Designing a Minibinder for a Sulfurovum Head Decoration Protein

The target is a head decoration protein from Sulfurovum, or possibly one domain of it. The binder is a helical miniprotein of 72 residues.

Target sequence: MAQPIESVTKDRNPIVISEWRVDGNGVMAAGTYLKGSVLGKDVNGNYELTATAANAEAILLIDITVPEGLTQNAPINIGGEVAEQSLVLGGTLTIDDVKDVLRDKNIYIKKRG

Starting binder: SPEEDAIVDRVVAEQAKIQAGKSIEKLEASLRAARRNVENAKGDPEGRYVVRYKKLMIETIKKLIAEKKAQQ

This is the structural model for those sequences.
Amino acid sequence: MAQPIESVTKDRNPIVISEWRVDGNGVMAAGTYLKGSVLGKDVNGNYELTATAANAEAILLIDITVPEGLTQNAPINIGGEVAEQSLVLGGTLTIDDVKDVLRDKNIYIKKRG
Amino acid sequence: SPEEDAIVDRVVAEQAKIQAGKSIEKLEASLRAARRNVENAKGDPEGRYVVRYKKLMIETIKKLIAEKKAQQ
């Protein structure tokens, strides 16, 4: 049965797909980031798109550009079920590389629909 | 939207700079990961511009590999 067309287009890239979720704010290092980025802390303690699976700990909830020389707070997910298809991975990482690390931090990767 | 496309293009450019410092072996590993990430996103109409990012990363890494091989 078809849904009304107006109601299905509002969120084109849902990241958190569970009813339960734990969101917070994270300090982002300078750079340009897509929502859905799997984040880990750099040497200064600021979030970046991680290239190291062991560092994965949060999911970015917005697109953001942080100017060179600055940091900026952004909304992040730190608990919940997140859509595998929505995630953006750095370096050579795949979903399999980060799945267990994120699960240990209460972020559970699931396929959408 | 043009704004989303511009963000994607900038992220791809930033990642290309990072990838350009890698050996051919590391770039081939990056390419395998990029292809898997596109496959994981297949059939998801909700992730349109993120899918564009993932596809552009494949093309970018392929270019980097070709450039390094030409220099050998």

The site is built largely from loops and short strands. The binder's first helix lies along target residues Gly31 to Leu34 and Asp63. Its second helix meets the target's Glu84 and Thr92 to Thr94, the following loop reaches Gln85 and Arg112, and its third helix faces Leu34, Lys35, Asp63 and Val88.

All structures and binding effects here are computed, and none is measured. Substitutions are always in the binder, and each mutant is made from and compared with the incumbent, the best design so far.

1. According to the prediction, the Y49H+Y53F mutant binds better than the starting design. Tyr49 packs against target Leu34, Lys35 and Asp63 and hydrogen-bonds to Asp63, whereas histidine only grazes them. Phe53 keeps the tyrosine's packing on target Leu34 and Val88, a greasy patch that plausibly has no use for a hydroxyl. Neither substitution can be credited alone, and both carry forward.

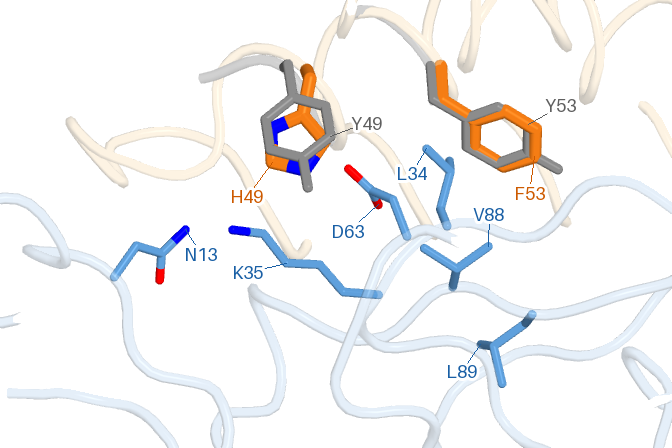
Y49H+Y53F near target Leu34, Lys35, Asp63 and Val88, with old side chains gray, new ones orange and target residues blue. Dashes in these pictures mark polar contacts in a single prediction; the description keeps to bonds found in a majority of the models.

2. Introduced into the binder, R36S+D44Y gives a predicted affinity that is severely compromised. In the incumbent, Arg36 forms a salt bridge with target Asp96 and Asp44 forms one with target Arg112. The mutant has no reliable pose, perhaps because neither replacement carries the complementary charge.

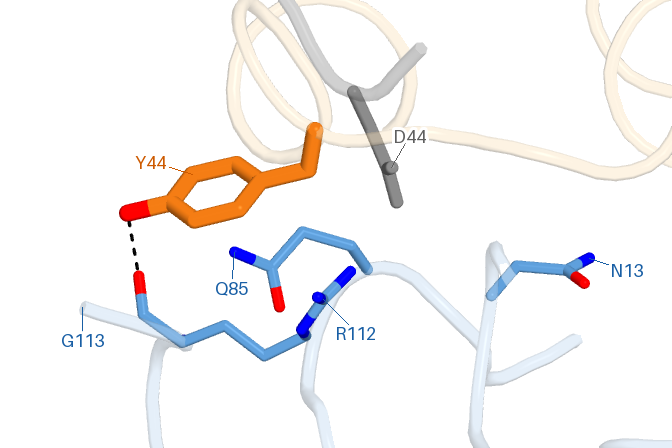
D44Y beside target Asn13, Gln85 and Arg112.

3. What is modeled here is R36H, and it appears to impair binding greatly. Histidine still rests on target Thr94, but the salt bridge to Asp96 is gone, and a new contact between binder His49 and target Lys35 does not compensate. Arginine's reach and positive charge seem to matter on this part of helix 2.

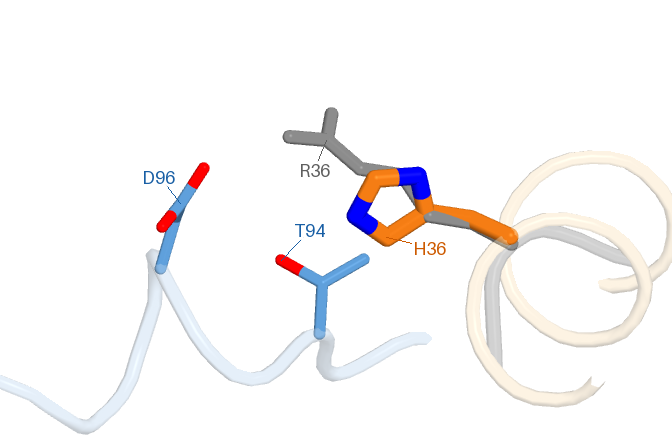
R36H with target Thr94 and Asp96.

4. The A33Q mutant's predicted affinity is far lower than the incumbent's. Ala33 presses its methyl group against target Thr92, and with glutamine no dependable complex emerges. The likely reading is that the helix lies too close to this loop to admit a longer side chain.

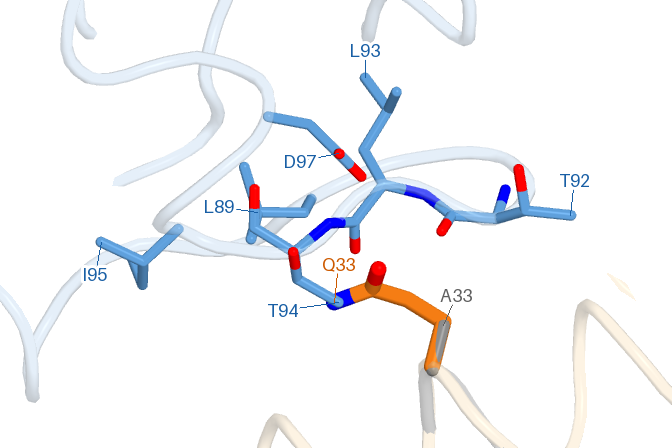
A33Q laid onto the earlier design's pose, near target Thr92, Leu93 and Thr94.

5. By the prediction, R10Q+D44E binds much worse than the incumbent. Arg10 packs on target Thr32, while Asp44 lies against target Gln85 and pairs with Arg112; the mutant cannot be placed with confidence. Glutamate keeps the charge but adds a methylene, which may spoil the geometry, although the two substitutions are not separated.

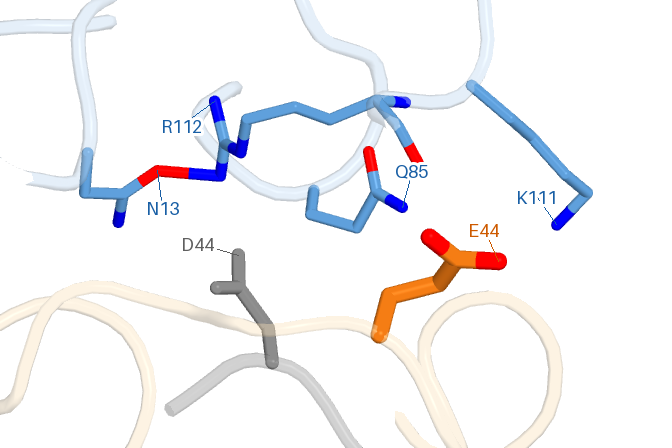
D44E laid onto the earlier design's pose, near target Gln85, Lys111 and Arg112.

6. With A29Q+H49Q, computed affinity is badly compromised. Ala29 merely brushes target Thr92, and His49 has little contact with target Leu34, Lys35 and Asp63. The mutant's pose is uncertain, and such light contacts do not explain so large a loss.

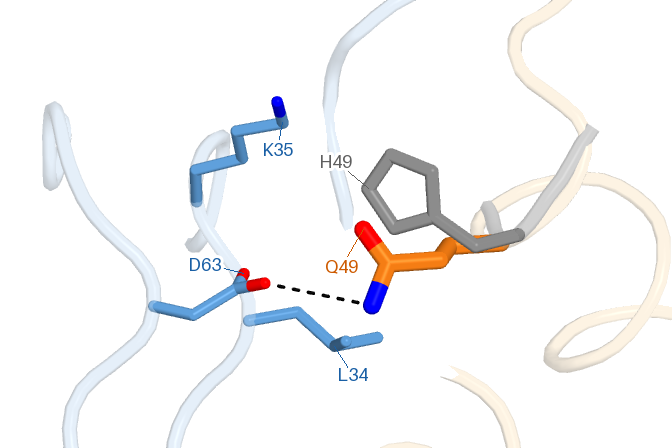
H49Q facing target Leu34, Lys35 and Asp63.

7. The next mutant modeled is I7M+H49R, and it appears to enhance binding. Ile7 packs only on target Asp63, while the longer, flexible methionine also reaches Thr32, Leu34 and Ile64. Arg49 gains a salt bridge to target Asp63, though it sits near the like charge of Lys35, and binder Glu46 loses its packing on target Asn13. Either new interaction could account for the gain, and both substitutions join the incumbent.

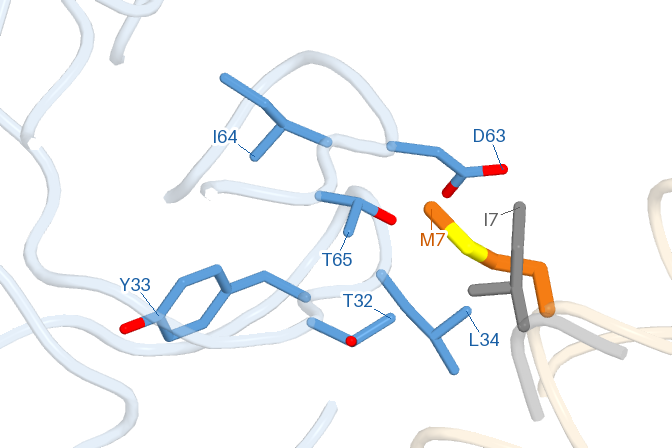
I7M among target Thr32, Leu34, Asp63 and Ile64.

8. For E14S+R49Q, modeled affinity is far lower than the incumbent's. Glu14 hydrogen-bonds to both the backbone and the side chain of target Thr32, and Arg49 pairs with target Asp63. Serine is probably too short for the first job and glutamine lacks the charge for the second. No convincing pose remains.

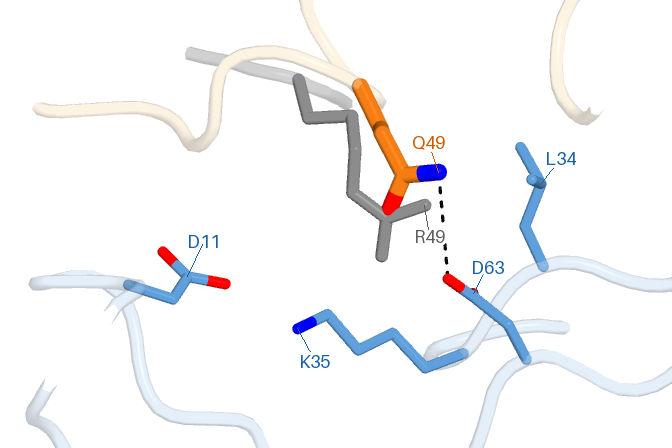
R49Q near target Leu34, Lys35 and Asp63.

9. The prediction has E14A+E46D binding much worse than the incumbent. Alanine cannot make Glu14's hydrogen bonds to target Thr32. Glu46 packs on target Arg12 and Arg112 and shares a backbone hydrogen bond with Asn13. Neither shorter replacement keeps a consistent hold on the target, so either may be responsible.

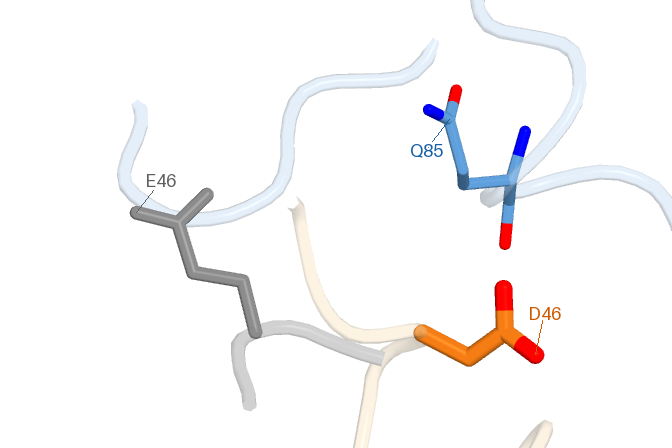
E46D near target Gln85, with the old binder laid onto the new pose.

10. Once K54Q is introduced, predicted affinity is greatly improved. Lys54 hydrogen-bonds to the backbone of target Leu87, whereas glutamine only skims Leu89. Binder Glu46 regains its packing on target Asn13, but binder Gln19 loses a hydrogen bond to the backbone of target Gly91, and binder Val50 leaves target Val88. These contacts do not explain the gain; one possibility is that a neutral group is cheaper to bury near these leucines. K54Q carries forward.

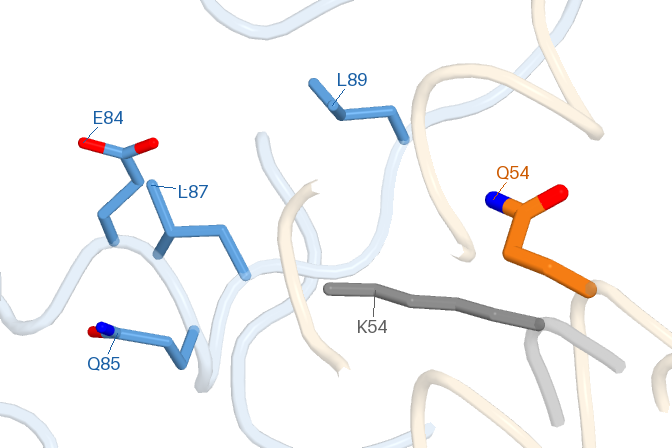
K54Q near target Gln85, Leu87 and Leu89.

11. Modeling A29V+A41M suggests that it strongly impairs binding. Val29 now packs on target Thr92, Met41 extends beyond target Gln85 to Ile95, and binder Gln15 picks up target Leu49. More contact need not mean a better fit: the added bulk may disturb the seating of helix 2.

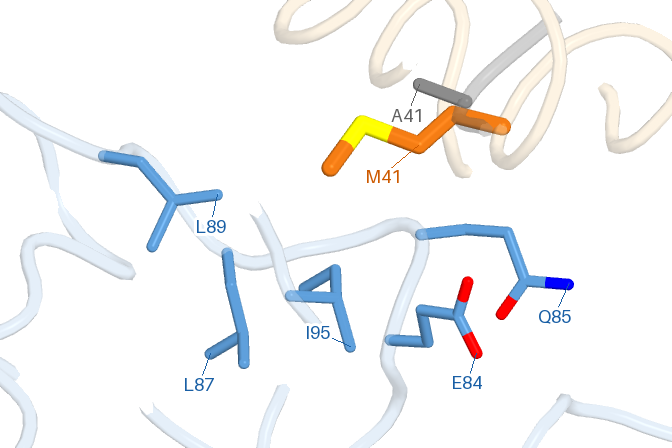
A41M with target Glu84, Gln85 and Ile95.

12. The V11I+S30D mutant's computed affinity is much lower than the incumbent's. Ile11 meets the same target residues as valine, Thr32, Tyr33 and Leu34. Asp30 packs on target Gly91 and Thr92, which serine hardly reaches, and hydrogen-bonds to the Thr92 backbone. The contacts show no obvious fault, though crowding at 11 or a partly buried charge at 30 is conceivable.

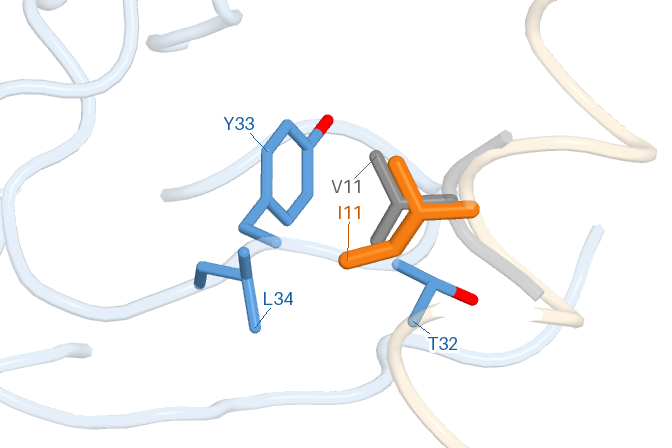
V11I against target Thr32, Tyr33 and Leu34.

13. According to the prediction, R49Y+V50T binds far worse than the incumbent. Tyrosine cannot form Arg49's salt bridge to target Asp63, and threonine puts a hydroxyl where Val50 packs on target Ser86. The mutant has no trustworthy pose. The starting design docks with Tyr49, so the ring alone may not be the whole cause.

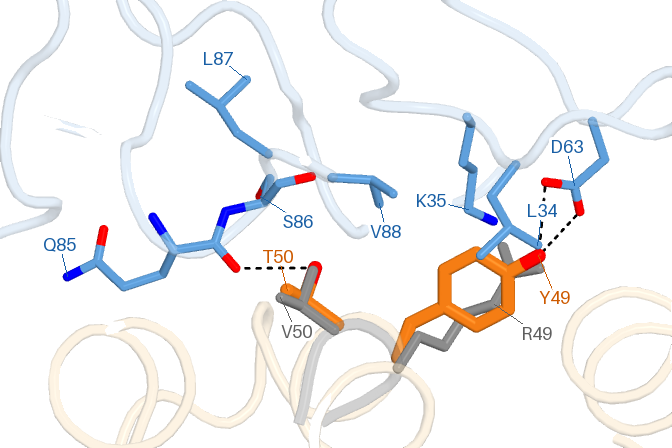
R49Y+V50T near target Lys35, Asp63, Ser86 and Val88.

14. In the binder, F53G gives a sharply reduced predicted affinity. Phe53 covers target Leu34 and Val88, and glycine maintains no lasting contact. This single substitution argues that the hydrophobic patch needs covering, though glycine may also weaken helix 3.

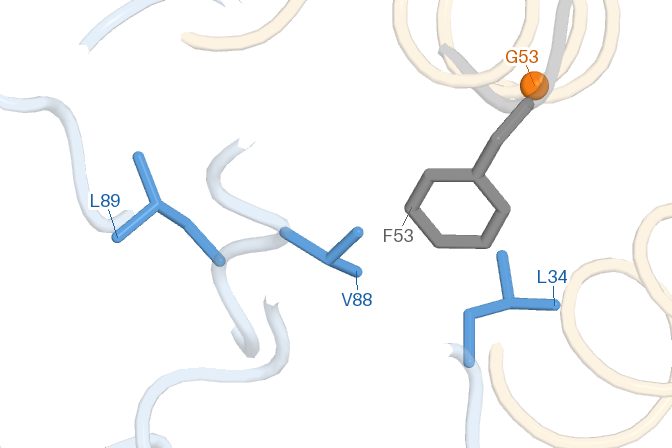
F53G opposite target Leu34, Val88 and Leu89.

15. What is modeled in this case is E14L+A29E, and it appears to impair binding. Leucine still packs on target Thr32 but gives up the hydrogen bonds and the contact with Gly31, while binder Arg10 also slips off Thr32. Glu29 gains packing on target Thr92. The loss is milder than with serine or alanine at 14, perhaps because some packing survives, but the accompanying substitutions differ.

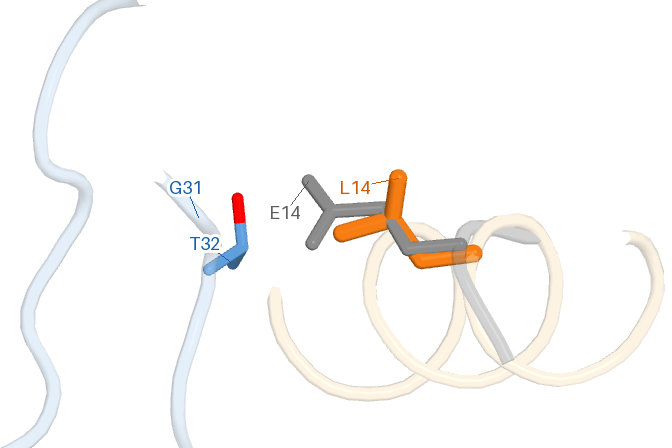
E14L beside target Gly31 and Thr32.

16. Predicted affinity for R10S+A41T is far lower than the incumbent's. Ser10 still touches target Thr32 and Thr41 still touches target Gln85, while binder Glu46 loses its packing on target Asn13. So little change hardly explains the result, although branched threonine may fit poorly in alanine's place.

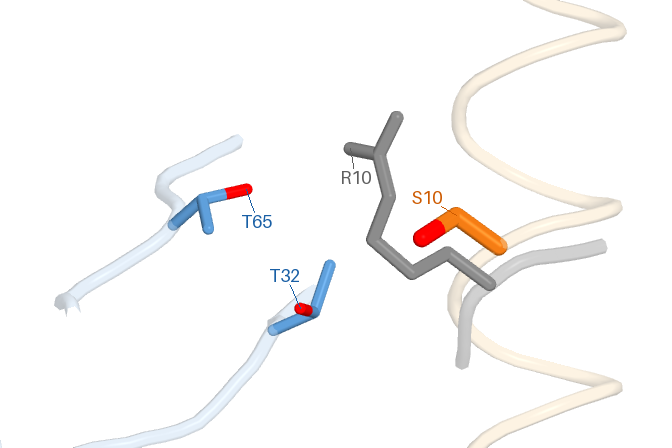
R10S near target Thr32 and Thr65.

17. By the prediction, R10A binds about as well as the incumbent, which stays in place. Alanine gives up most of Arg10's packing on target Thr32, so that contact seems dispensable. This casts suspicion on D44E and A41T in mutants 5 and 16, though neither is tested alone.

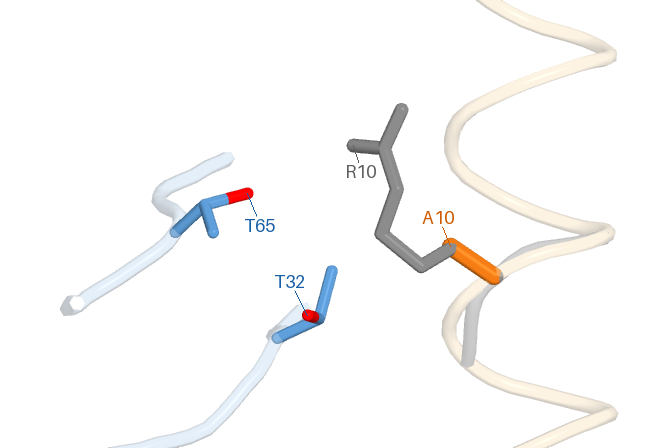
R10A near target Thr32 and Thr65.

The best design overall is mutant 10, which differs from the start by I7M+Y49R+Y53F+K54Q. It is predicted to bind far better, with a confidently modeled interface.

Final binder: SPEEDAMVDRVVAEQAKIQAGKSIEKLEASLRAARRNVENAKGDPEGRRVVRFQKLMIETIKKLIAEKKAQQ

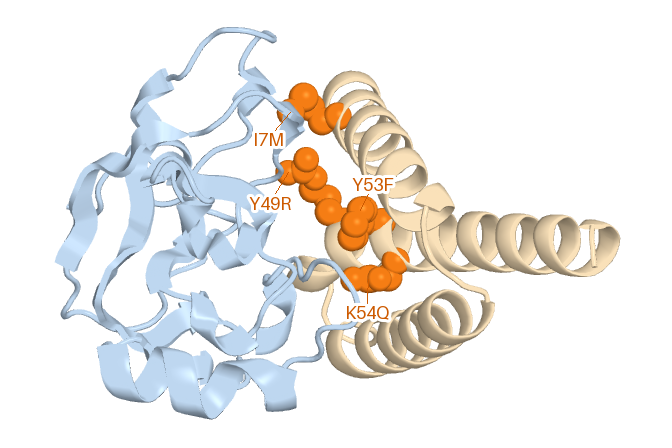
The whole final complex, with the target pale blue, the binder pale orange and the side chains that differ from the start as orange spheres.

What, then, does this target want? On helix 1, the predictions favor nonpolar side chains, Met7, Val8 and Val11, over the surface around target Thr32 to Leu34, with Glu14 hydrogen-bonding to Thr32. Position 10 accepts arginine or alanine. On helix 3 they favor a large hydrophobic group, Phe53, over target Leu34 and Val88, and neutral glutamine over lysine at 54. The preferred design also matches charges, setting Arg49 against target Asp63, Asp44 against target Arg112, and Arg36 by target Thr94, where some models pair it with Asp96. Asn37 and Asn40, never varied, hydrogen-bond to the target's Leu93 backbone and Glu84.

The clearest things to avoid, judging by the predictions for single substitutions, are glutamine at 33, histidine at 36 and glycine at 53. Paired substitutions warn less certainly against enlarging Ala29, Ser30 or Ala41 and against replacing Glu14, Asp44 or Glu46. Where helix 2 runs close to the target, the predictions favor keeping small side chains small, even when larger ones add contacts.